# A helical minibinder against a ribosomal subunit interface protein

The target was a ribosomal subunit interface protein from Mycoplasmatota, or possibly one domain of it. The site lay mainly along two helices, with a hydrophobic patch at one end and polar and charged side chains beside it.

Target sequence: MNFTIRWKDCKKSDAIANHLQNKMDNFQDFHFVEDDGKVEIVYYAKQNKYTCRMNVHVKTKGIIRAEANAYDVITSINDCANKITDQLRRVKTQFKDR

Starting binder, 79 residues: SNYALYFYLKILEKAKKISLDILIEIVKEIVKLAKENNVKDKKLVERIKEQAKKHAGDEINDKTIKIYNLLDKLQRIAQ

A model of the two together, with the target as the first chain:
Amino acid sequence: MNFTIRWKDCKKSDAIANHLQNKMDNFQDFHFVEDDGKVEIVYYAKQNKYTCRMNVHVKTKGIIRAEANAYDVITSINDCANKITDQLRRVKTQFKDR
Amino acid sequence: SNYALYFYLKILEKAKKISLDILIEIVKEIVKLAKENNVKDKKLVERIKEQAKKHAGDEINDKTIKIYNLLDKLQRIAQ
């Protein structure tokens, strides 16, 4: 998947970007997921937490969004990706149930 | 039962330093046992995750990412 990453108050990392690439690519296991996405990684120093936000384009549905917070960046990404996957499963079920 | 996971939790709590390669193998075995025994004890899983993350440290690399992915799988099993 082609996507952009916005880094706010945290250091860019090739390891994190590669991890995001794997997660975003896995969303395309759903055939209705388009080849365009956005990711934002924000560090909040006061709360010592990371926030991951994801936007994924779904054919006929538009943009699905998720957000997750965690004390480490990889957990925030994994939790956010799981929320996107849960939404994609619901979209898939809607097509089958009807 | 979750008895084997509690055994591994004790090992992680008492160990002073575990290499990332050994930690990967420990967490792989924990995931295998959790799946085999259909473990749903969320508190036990959270304690294991906390200790495994402590041993993994703050470095972000292929090995620590693998550990975090295995811990995510453990969490999904316990849901």

All structures and outcomes here were computed predictions, and none came from an experiment.

In the starting model, binder I60, I65 and Y68 covered the patch formed by target A15, I16, H19 and I74. Binder K53, N69, D72 and R76 made the polar contacts. Both chains had a D72, so the two need keeping apart. Each step changed the best design so far, called the parent, and was compared with it.

## The fourth helix and the body of the binder

The run opened with Y68F and D72E in the binder's fourth helix, and the modelled interaction got much weaker. Y68 had rested against target D72 and I74, while binder D72 had hydrogen-bonded to target N82. The variant could not be placed reliably, so the loss of the hydroxyl could not be separated from the lengthening of the acid.

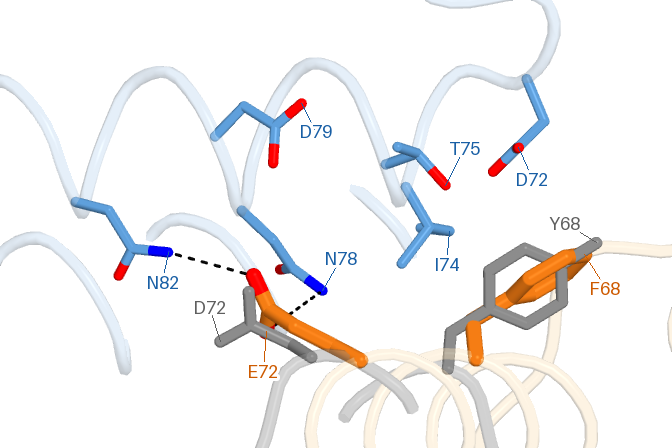
Binder Y68F and D72E near target D72, I74, D79 and N82, with old side chains in gray, new ones in orange and target residues in blue. Dashes in these pictures mark polar contacts in a single prediction; the description keeps to bonds found in a majority of the models.

L33K in the second helix and A56I in the third were together computed to be highly favorable, and this design became the parent. Neither position touched the target consistently, before or after, although binder D72 gained packing against target N78. An effect on how the binder's helices sat together was plausible, but the contacts explained little of the gain.

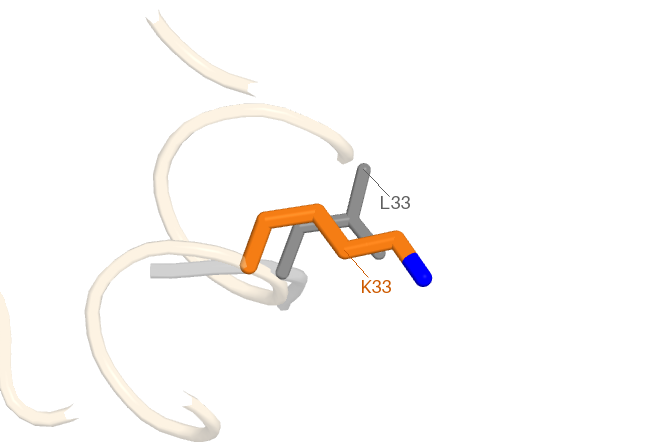
Binder L33K, with no target residue near enough to draw.

## The hydrophobic patch and its borders

With I60F and I65L, the binder was predicted to bind far more weakly. I60, in the loop before the fourth helix, had lain against target I16, and I65 against target A15, H19 and I74. No dependable pose remained. Both replacements were hydrophobic, so shape probably mattered at one or both positions.

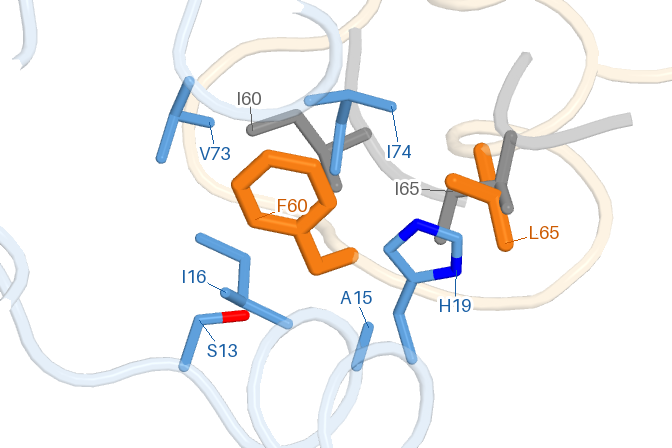
Binder I60F and I65L beside target A15, I16, H19 and I74.

Pairing I60V with D72E also weakened the modelled interaction sharply. The valine still reached target I16. The glutamate kept the hydrogen bond to target N82 and no longer sat near the like charge of target D79, but lost the packing on target N78. These modest shifts did not readily account for so large a drop.

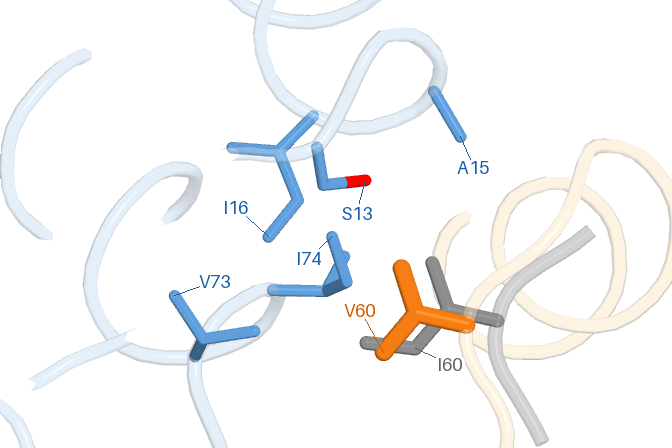
Binder I60V near target A15, I16 and I74.

The next step, Y68E with R76Q, was computed to be very unfavorable. It removed the ring that lay on target D72 and I74, along with the arginine that formed a salt bridge to target D86 near target R89. The pose became uncertain. A carboxylate was a poor chemical match for an acidic and a hydrophobic neighbor, though either change could have been responsible.

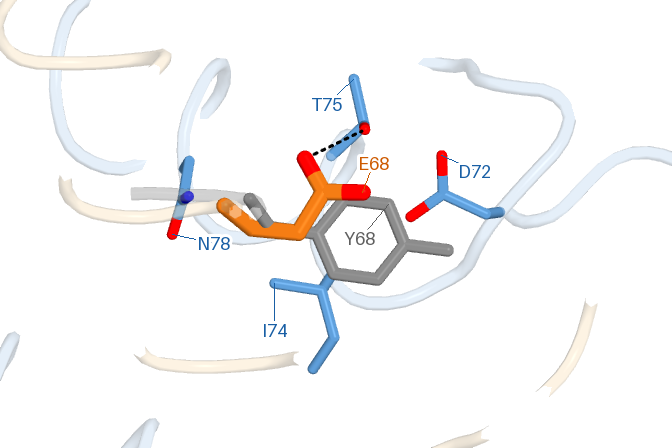
Binder Y68E near target D72, I74, T75 and N78.

I65M and R76M gave a design predicted to bind much more weakly, again without a trustworthy pose. Flexible methionines replaced both the branched side chain on target A15, H19 and I74 and the charged partner of target D86.

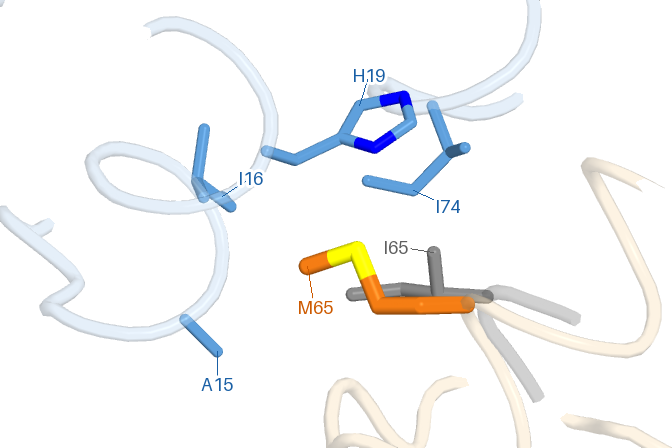
Binder I65M facing target A15, I16, H19 and I74.

## Around the loop between the third and fourth helices

When K54I in the third helix was combined with T64S in the fourth, the modelled interaction got stronger, and both changes were carried forward. Neither the old nor the new side chains made lasting contact with the target. Each position adjoined an interface residue, binder K53 or I65, so an indirect effect was possible, but the contacts offered no explanation.

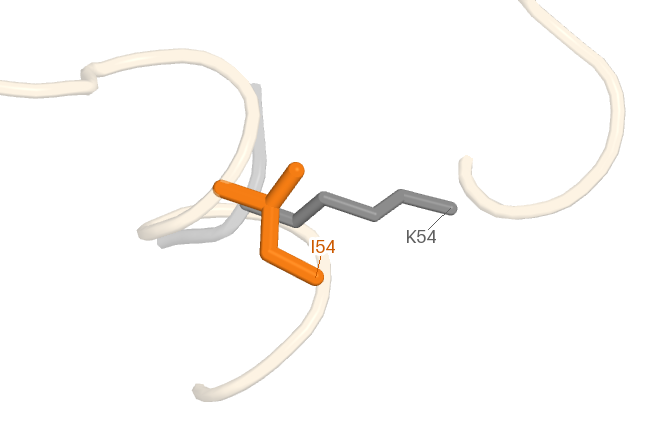
Binder K54I, with no target residue within drawing range.

K53R with I60N was computed to be strongly unfavorable. K53 had made a salt bridge to target D72 and a hydrogen bond to target T75. Arginine made neither and lay against target Y71, so keeping the charge did not keep the contacts. The asparagine still met target I16, now offering a polar amide to a hydrocarbon side chain. Farther away, binder D72 lost its bond to target N82.

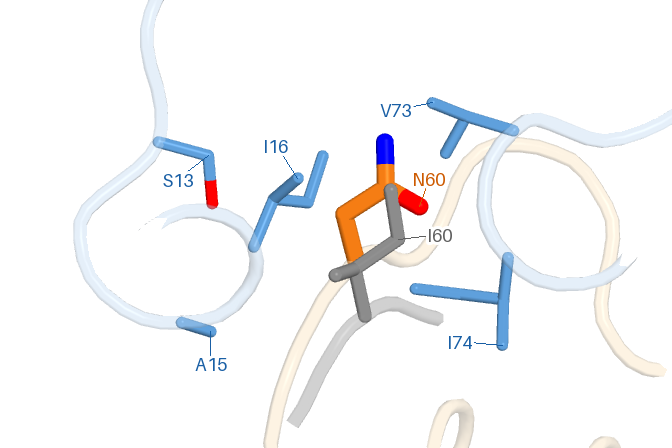
Binder I60N near target S13, I16 and I74.

## Along the face of the fourth helix

For N69T and D72E, the prediction was much weaker binding. N69 had hydrogen-bonded to target N78, whereas the shorter threonine only grazed target N78 and H19. The glutamate held on to target N82 and added a salt bridge to target K23, which did not rescue the pair.

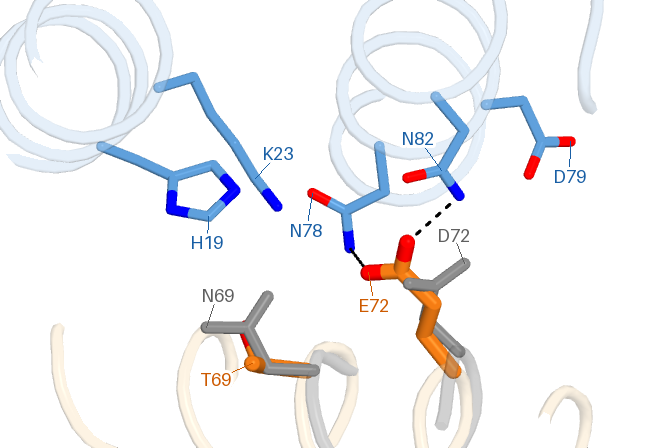
Binder N69T and D72E near target H19, K23, N78 and N82.

The modelled interaction became far weaker with N61Y and I65L. Binder N61, in the loop, had only brushed target A15, while I65 sat on the patch beside it. With no reliable pose, it was unclear whether the bulky ring or the shifted branch of leucine mattered more.

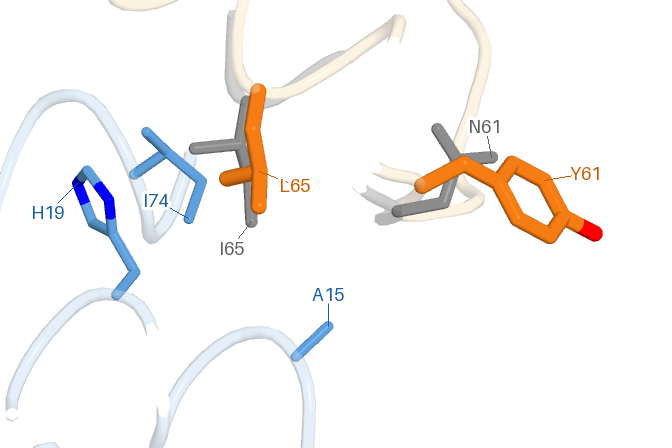
Binder N61Y and I65L beside target A15, H19 and I74.

I65M together with Y68H was likewise computed to be very unfavorable, and the model did not settle on a pose. Both original side chains had touched target I74. An unbranched chain and a smaller, more polar ring may have covered it less well.

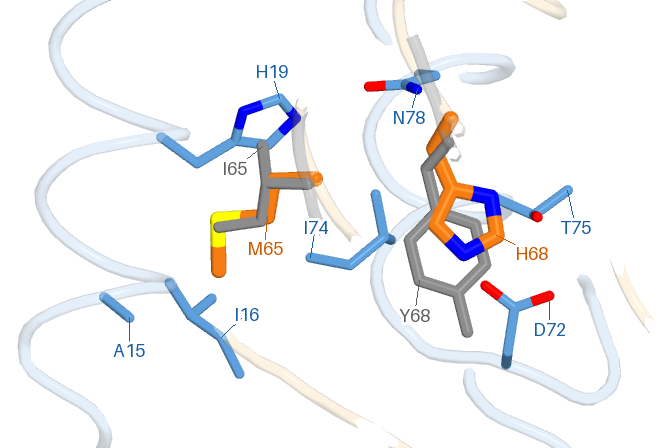
Binder I65M and Y68H around target H19, D72 and I74.

A binder carrying I65D and D72L was predicted to bind much more weakly. These changes put a charge where the hydrophobic patch had been covered and removed the hydrogen-bonding partner of target N82. The binder took up a different pose: D65 formed a salt bridge with target K12 and a hydrogen bond to the backbone of target W7, while L72 lay on target I5. This suggested that the original site no longer suited it.

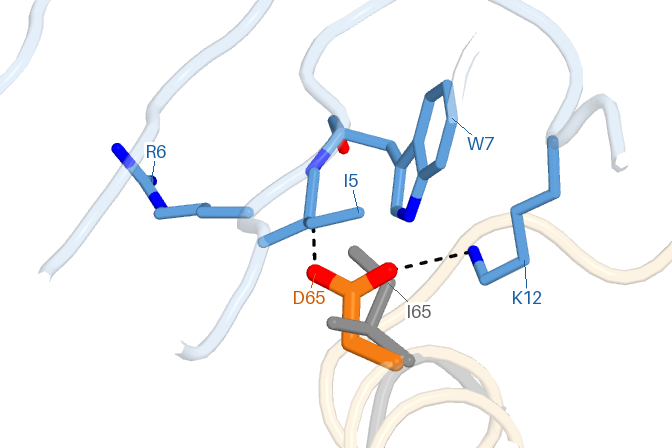
Binder I65D near target I5, W7 and K12, with the old binder laid onto the new pose.

## The polar contacts and their surroundings

K53E plus N69F greatly weakened the modelled interaction and left its geometry uncertain. In the parent's pose, the glutamate would have faced the like charge of target D72, and phenylalanine could not have replaced the hydrogen bond to target N78.

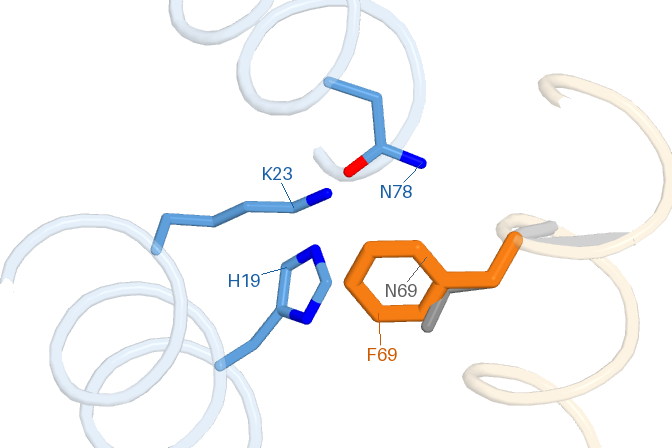
Binder N69F near target H19, K23 and N78, with the variant laid onto the earlier design's pose.

The combination of K53F and R76K was computed to be highly unfavorable. The phenylalanine merely skimmed target D72 and T75, losing both of the lysine's polar bonds. In this parent, R76 no longer paired with target D86 and only just reached target N82, to which K76 now hydrogen-bonded. The losses at position 53 seemed the likelier cause.

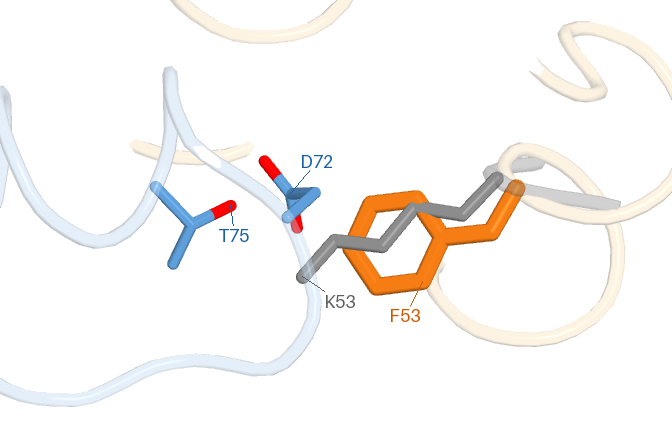
Binder K53F beside target D72 and T75.

With I30A and N69D, the design was predicted to bind more weakly, though the drop was smaller than in the preceding step. The aspartate kept the hydrogen bond to target N78 and gained a salt bridge to target K23. Position 30, in the second helix, stayed clear of the target. The contacts did not explain the decline, which might have come from poorer packing inside the binder.

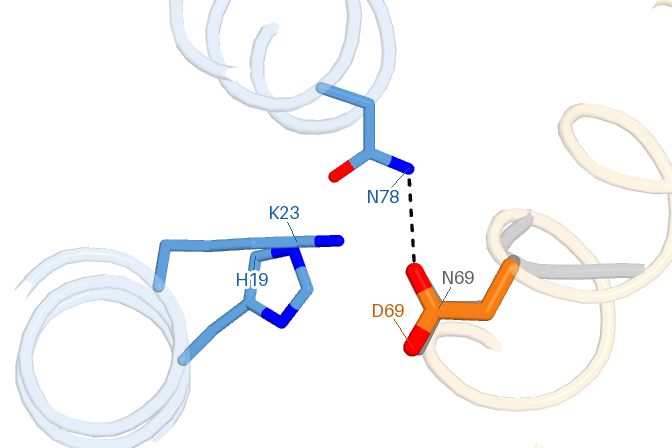
Binder N69D near target H19, K23 and N78.

After K53A and I65V, the modelled interaction was much weaker. Alanine lost the bonds to target D72 and T75, and valine kept target H19 and I74 but no longer reached target A15. Binder Y68 gained a hydrogen bond to target D72, apparently too little to compensate.

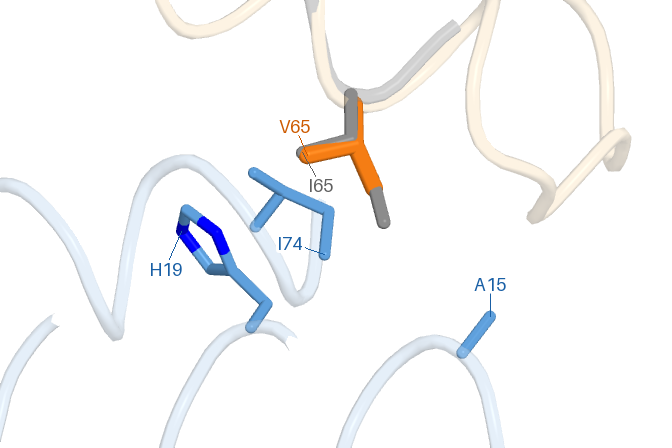
Binder I65V facing target A15, H19 and I74.

K33L with the loop change D58G left predicted binding essentially unchanged, and the parent was kept. Neither position engaged the target steadily in either design. Since leucine could return at little apparent cost, A56I may have supplied the earlier gain, although it was never tested alone.

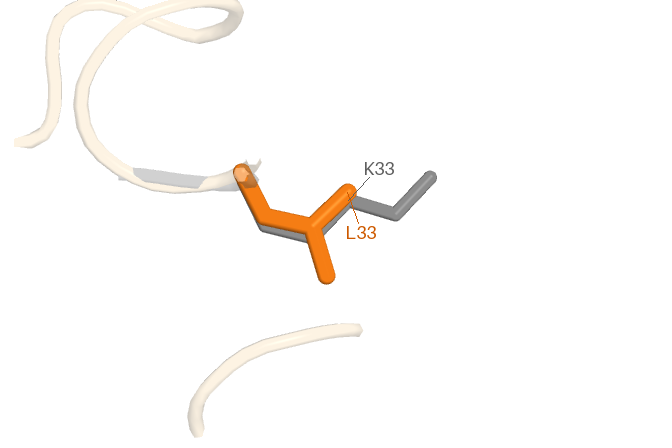
Binder K33L, with no target residue close enough to show.

## What the target asks of a binder

The best design carried L33K, K54I, A56I and T64S. It had a confidently modelled interface and was predicted to bind far more tightly than the start.

Final sequence: SNYALYFYLKILEKAKKISLDILIEIVKEIVKKAKENNVKDKKLVERIKEQAKIHIGDEINDKSIKIYNLLDKLQRIAQ

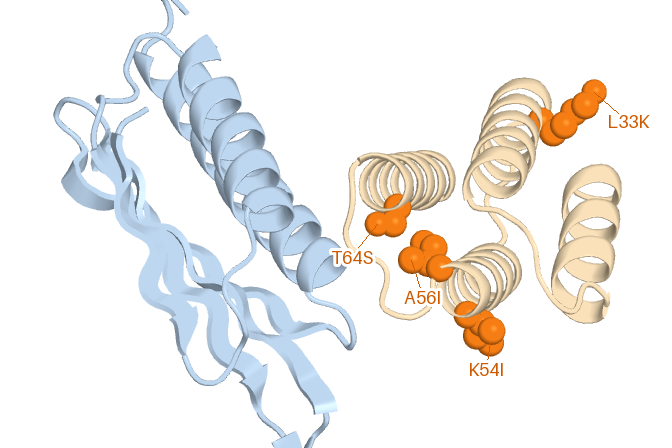
The final complex, with the target in pale blue, the binder in pale orange and side chains that differ from the start as orange spheres.

Because changes always came in pairs, preferences at single positions remain inferences. The predictions favor branched hydrophobic side chains on the patch, with binder I60 against target I16 and binder I65 across target A15, H19 and I74. Beside them, they favor a tyrosine at binder position 68 lying on target I74 and D72.

Around the patch, they favor a lysine at binder position 53 for target D72 and T75, an asparagine at 69 for target N78, and an aspartate at 72 for target N82, despite the nearby target D79. The salt bridge from binder R76 was absent from the final model.

The predictions argue against putting charge on the patch, removing these polar partners, or assuming that a similar side chain will fit as well. Added salt bridges to target K23 came with no net gain. What they favored was keeping the contact residues and varying the positions that support them.